The target is a bacterial DUF177 domain-containing protein.

Target sequence: MLIQVQMVPEDHPLSISFAIPAVFLNHNLQSAVVDMPLLFEHPIKCDVKLRKVFDDIFVQAKITGSTCPQCDRCLMPFDFDISQETQFTCQPIVGNHEVDEDEDLYYFQGLELDLAPILREIVLLGLPMQYICDQACQGLCSDCGEKLDQVGTCGQCQKNTIFPQKTLRV

Starting binder sequence: NESESVKELRRRRLRLFLRRIVMLIFMLMELMGELQEARKGGGRKSKRRVLRKIMKLLMKFIEFLEEMNQ

Backbone model:
Amino acid sequence: MLIQVQMVPEDHPLSISFAIPAVFLNHNLQSAVVDMPLLFEHPIKCDVKLRKVFDDIFVQAKITGSTCPQCDRCLMPFDFDISQETQFTCQPIVGNHEVDEDEDLYYFQGLELDLAPILREIVLLGLPMQYICDQACQGLCSDCGEKLDQVGTCGQCQKNTIFPQKTLRV
Amino acid sequence: NESESVKELRRRRLRLFLRRIVMLIFMLMELMGELQEARKGGGRKSKRRVLRKIMKLLMKFIEFLEEMNQ
């Protein structure tokens, strides 16, 4: 999303709504070794508010969307909702000066600010490493591989032990 | 002897774990590319920000591995 910096007001926020295409989110996610499915099948909606203070642009963003990962406990695909709120500052580059080490500070050159790469990075870095379909998910039975119920009992094996079952590990 | 269903389940879990590792590698490669561009830009400005992002990602991965060992 290209923003003309001179169009950002100083006295009130400029509100913009746009979508980040799935193809842009998935860029360079292909892997021939693992046959990795696309992480994003739908665009991610971004609602942003922009305000300029001097030469700095303050951005407040609400990011919503979904992905369809497999649960790490039971292996079933499920809908994982993405809902993130973030804020950051975009500062123009003026010469070669020391920058703030704060993560919420980004830089741009010229009169155009592209929010899409910044928001893509925030979305990807905000995703969990482990996807669990339900916190009550007990995973799969180690004996037959069927999904356990919410108390950890395998209905396929009839009766099982009273001990807690472990998820399968690699 | 393991049943064929349990063997297939183990293969599915391994494949899923590898997909998580591939995603981690992808994120690291993207950040390493940003680090390389920051070095060409003639300063440590972008370099420090990129390194912090790499460290956060690795810490997330370490937490993931600790959960898998429980």

All structures and outcomes described here come from computation and have not been verified by experiment.

The L16H mutant leaves predicted binding unchanged from the parent, meaning the best design so far. Leu16, in the binder's first helix, lies against target Gln70 and Asp72. Histidine keeps these contacts, reaches Leu75 and hydrogen-bonds to Asp72, but small losses elsewhere may offset this, and leucine stays.

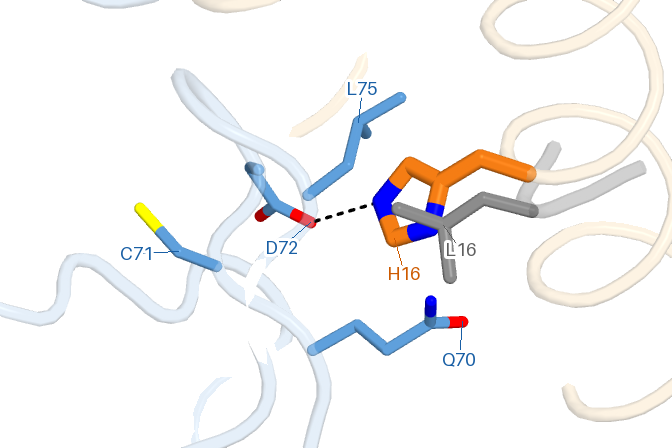
L16H beside target Gln70, Asp72 and Leu75, with the old side chain gray, the new one orange and target residues blue. Dashes in these pictures mark polar contacts in a single prediction; the text goes by what most predictions agree on, which may be fewer bonds.

R12H/F17A/F64P scores far below the parent, and no reliable complex is predicted. Binder Arg12 normally rests on target Leu75, and Phe64 on target Met129 and Gln130, while Phe17 has no consistent partner. Proline probably disrupts the second helix, although its effect is not isolated.

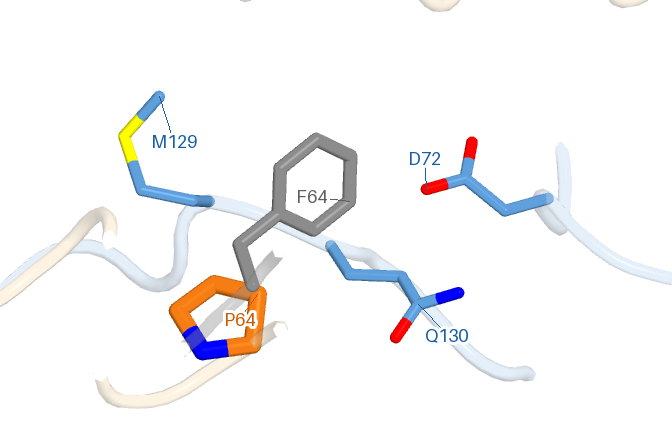
F64P with target Asp72, Met129 and Gln130.

R20W is strongly disfavored by the calculation. In the parent, Arg20 forms a salt bridge with target Asp72, hydrogen-bonds to the Gln70 backbone and lies against Tyr131. The mutant cannot be placed with confidence, suggesting that a bulky, neutral ring is no substitute for this charged anchor.

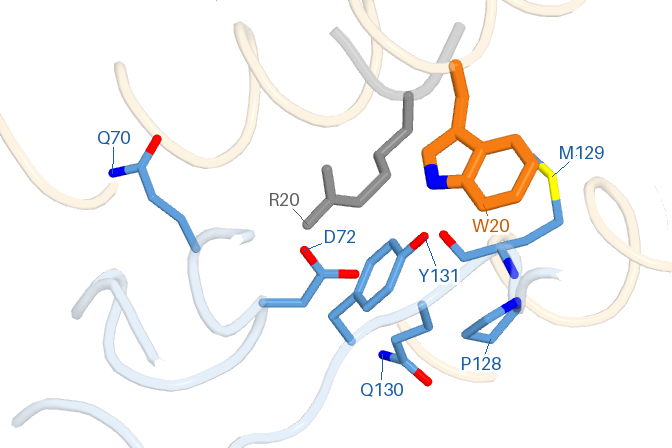
R20W laid onto the parent's pose, near target Gln70, Asp72 and Tyr131.

L9K is predicted to bind better and becomes the parent. Leu9, early in the first helix, contacts target Leu140. Lysine preserves that contact and extends to Gly145, hydrogen-bonding to its backbone. It probably suits the site because its hydrocarbon stem can pack while its amine reaches a carbonyl. New polar contacts from binder Arg10, Arg49 and Glu67 may also contribute.

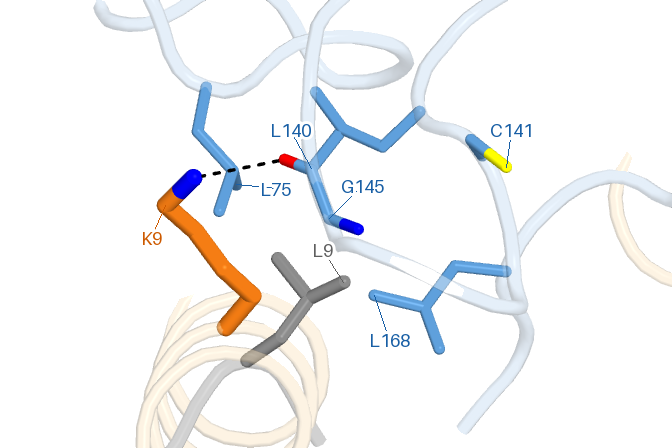
L9K with target Leu75, Leu140 and Gly145.

With L14M/K60Y, predicted binding is greatly reduced and the binder sits differently. Leu14 touches target Val170, whereas methionine finds no lasting partner. Lys60, in the second helix, hydrogen-bonds to the backbone of target Leu125 and Leu127, but tyrosine lies against Asp72 instead. Losing those bonds is a plausible cause, though L14M may share responsibility.

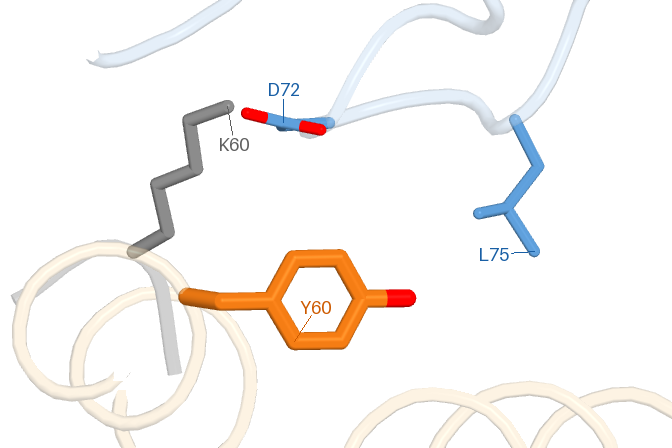
K60Y near target Asp72 and Leu75, with the old binder laid onto the new pose.

V22A/K45G scores above the parent and is carried forward. Alanine retains Val22's contact with target Val33. In the loop between the binder's helices, Lys45 only grazes target Val99, and glycine instead brushes Leu105, Tyr106 and Tyr107. Neighboring Arg44 gains a backbone-to-backbone hydrogen bond with target Tyr107. Glycine's flexibility may let the loop settle against this strand, but neither substitution is tested alone.

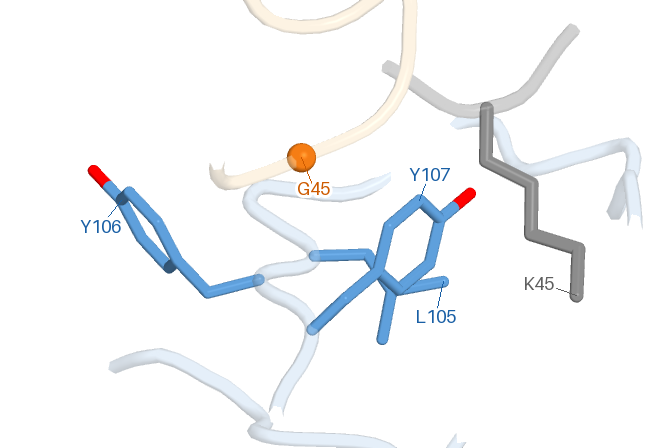
K45G near target Leu105, Tyr106 and Tyr107, with the old binder laid onto the new pose.

K60R makes no difference to predicted binding, so lysine is retained. Arginine keeps the hydrogen bonds to the backbone of target Leu125 and Leu127, while giving up the packing on Met129. Either long, positively charged donor appears able to serve these carbonyls.

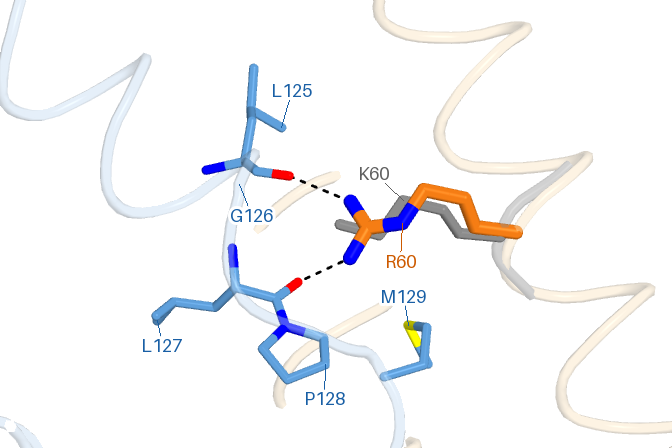
K60R beside target Leu125, Leu127 and Met129.

R19Y/M23I scores level with the parent and is not adopted. Binder Arg19 touches target Pro37 and hydrogen-bonds to Gln70 and the Asp35 backbone. Tyrosine instead leans on Met36 and bonds to the Pro37 backbone. Isoleucine at 23 reaches target Leu29 less well than methionine. These exchanges, with gains and losses elsewhere, seem to balance.

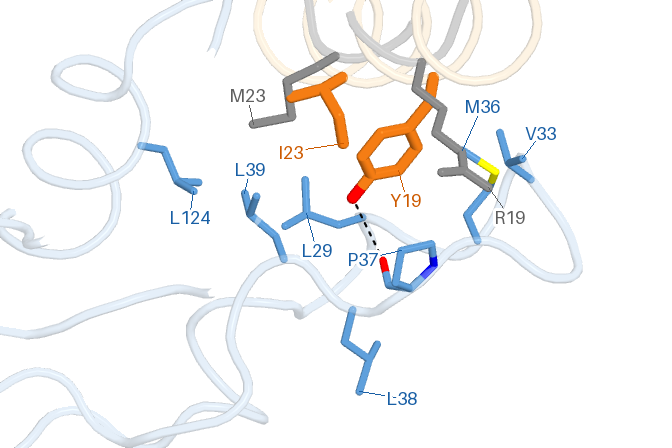
R19Y/M23I with target Leu29, Met36 and Pro37.

R20L/R48I is predicted to bind far worse, and its placement is uncertain. Leucine cannot reproduce Arg20's polar bonds to target Asp72 and Gln70, and isoleucine removes a positive charge beside target Glu101. Given the R20W result, position 20 is the likelier cause.

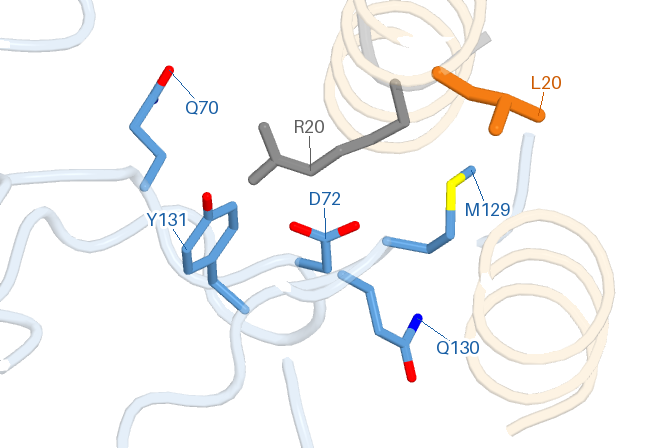
R20L laid onto the parent's pose, near target Gln70, Asp72 and Tyr131.

The calculation favors R10I/R13L/K56D, which becomes the parent. Binder Arg10 makes only glancing contact with target Leu168 and Arg169, whereas isoleucine packs against Leu168. Leu13 gives up arginine's hydrogen bonds to the backbone of target Asp72 and Leu168 but lies against both Leu75 and Leu168. Neither residue at 56 contacts the target consistently. Better coverage of the leucine patch is a reasonable explanation, although no substitution is isolated and binder Arg44 and Ser46 also gain polar contacts.

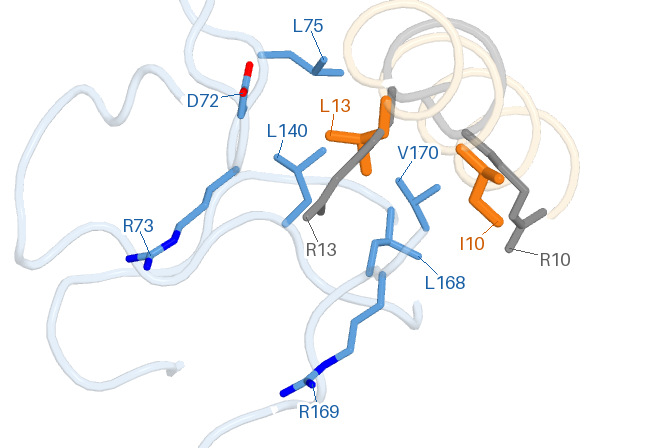
R10I and R13L near target Asp72, Leu75, Leu168 and Arg169.

Predicted binding is unchanged by V6A, and valine stays. Both side chains touch target Cys144, so valine's extra bulk apparently adds little near the binder's N-terminus.

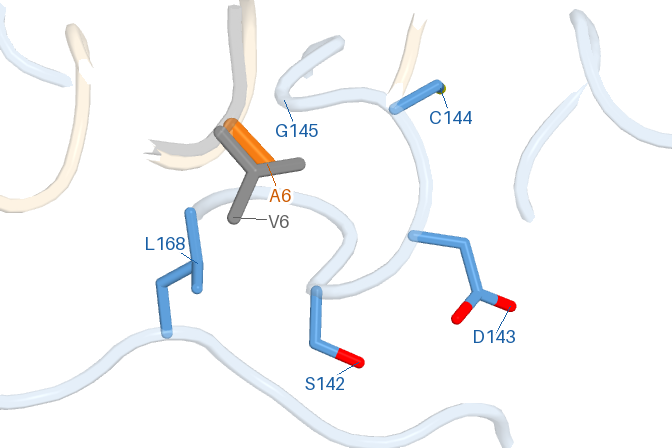
V6A beside target Asp143, Cys144 and Gly145.

E2M/M27I scores about the same as the parent, which is kept. Binder Glu2 only skims target Asp143, and methionine makes no persistent contact. Ile27 covers target Leu124 and Leu125 as Met27 does, suggesting that this hydrophobic surface accepts either shape.

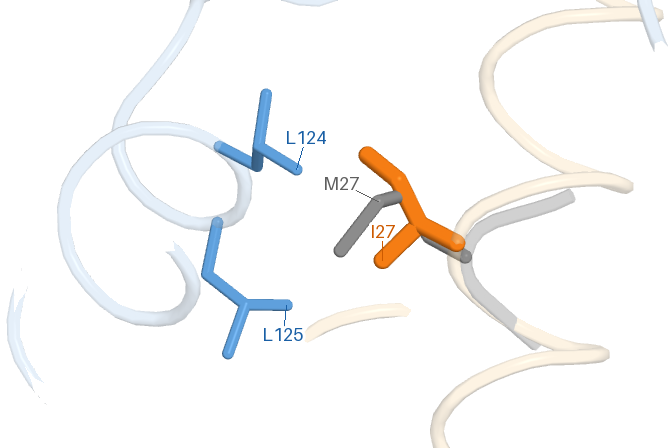
M27I against target Leu124 and Leu125.

S46A/F64H is neither favored nor disfavored and is set aside. Alanine in the binder's loop keeps Ser46's contact with target Tyr107 but loses the hydrogen bonds to the Glu103 and Leu105 backbone. Binder Arg44 also loses contacts, while Arg49 gains bonds to target Leu105 and Glu121 that may compensate. His64 rests on target Met129 and Gln130, much like phenylalanine.

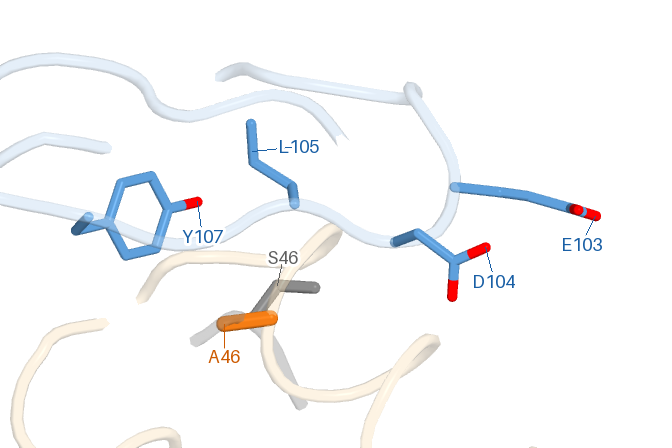
S46A with target Glu103, Leu105 and Tyr107.

R20H/F64S is predicted to bind worse. His20 still hydrogen-bonds to target Asp72 and touches Tyr131, but lacks arginine's salt bridge and its bond to the Gln70 backbone. Ser64 keeps target Met129 but no longer reaches Gln130. Either loss could matter, and histidine's remaining polar contact may explain why the decline is milder than with tryptophan or leucine at 20.

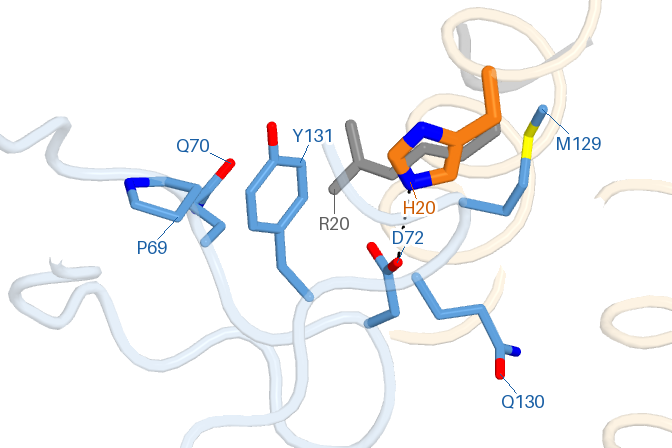
R20H beside target Gln70, Asp72 and Tyr131.

K60I scores far below the parent and yields no trustworthy binding geometry. Isoleucine's side chain cannot donate Lys60's hydrogen bonds to the backbone of target Leu125 and Leu127. Taken with the arginine and tyrosine mutants, this points to a need for a long, positively charged donor.

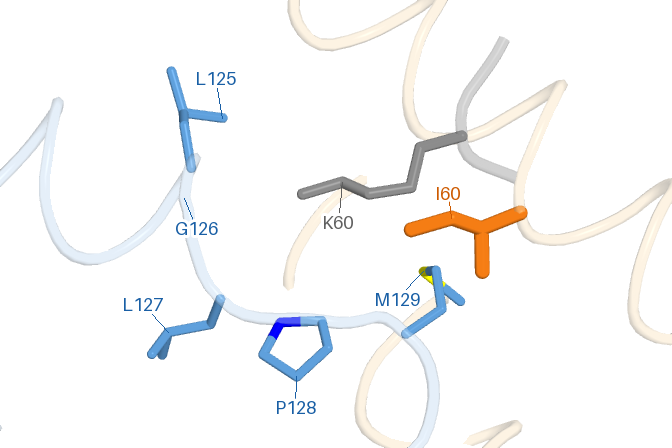
K60I laid onto the parent's pose, near target Leu125, Leu127 and Met129.

Predicted binding falls sharply with R20V/A22L/R44K, and the complex is poorly defined. Valine removes Arg20's polar anchor, and leucine adds bulk beside target Val33. Lysine keeps Arg44's charge but may not reproduce its packing on target Tyr106, Pro117 and Ile118 or its salt bridge with Glu121. The earlier results implicate position 20, without clearing the other substitutions.

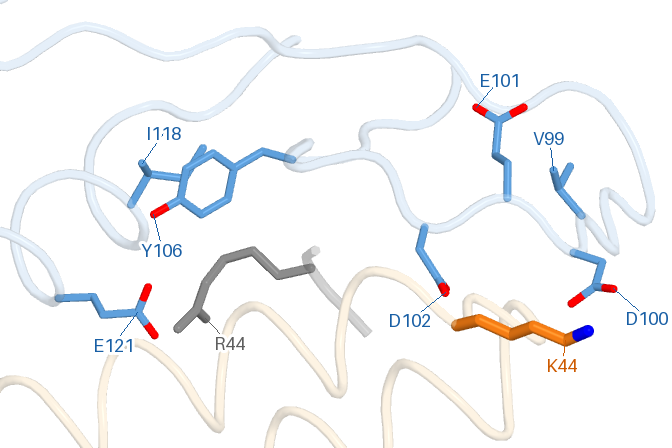
R44K laid onto the parent's pose, near target Tyr106, Ile118 and Glu121.

The best design carries L9K/R10I/R13L/V22A/K45G/K56D. It is predicted to bind far better than the starting binder, with a confidently modelled interface.

Final binder sequence: NESESVKEKIRRLLRLFLRRIAMLIFMLMELMGELQEARKGGGRGSKRRVLRKIMDLLMKFIEFLEEMNQ

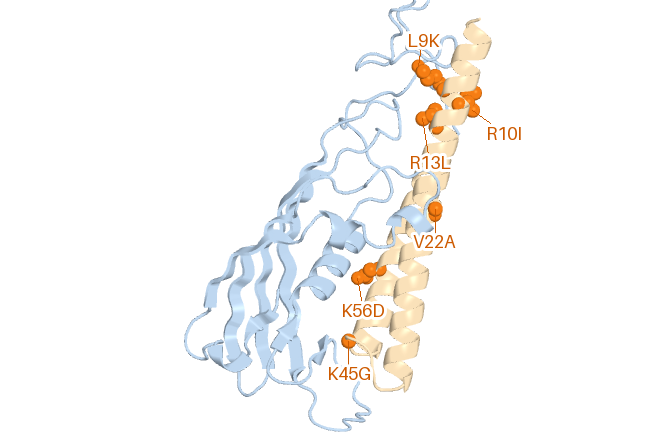
The final complex, with the target pale blue, the binder pale orange and side chains that differ from the start shown as orange spheres.

The predictions favor a binder with well-placed positive charges amid hydrophobic packing. The clearest preferences are arginine at 20, for target Asp72 and the Gln70 backbone, and lysine or arginine at 60, for the backbone of target Leu125 and Leu127. Lysine at 9 is favored over leucine beside target Leu140 and Gly145.

On evidence from combined substitutions, the calculation also favors aliphatic residues at 10 and 13 against target Leu168 and Leu75, and small residues at 22 and 45, with the binder's loop lying along target Tyr107. Methionine or isoleucine at 27 covers target Leu124 and Leu125, and an aromatic ring at 64 spans target Met129 and Gln130. Binder Arg44, Arg49, Arg52 and Lys53 complement the acidic Asp104 and Glu121 of the target, though their individual value is untested. Positions 6 and 16 tolerate the changes tried. The predictions argue against neutral replacements at 20 or 60 and, less directly, against proline in the second helix.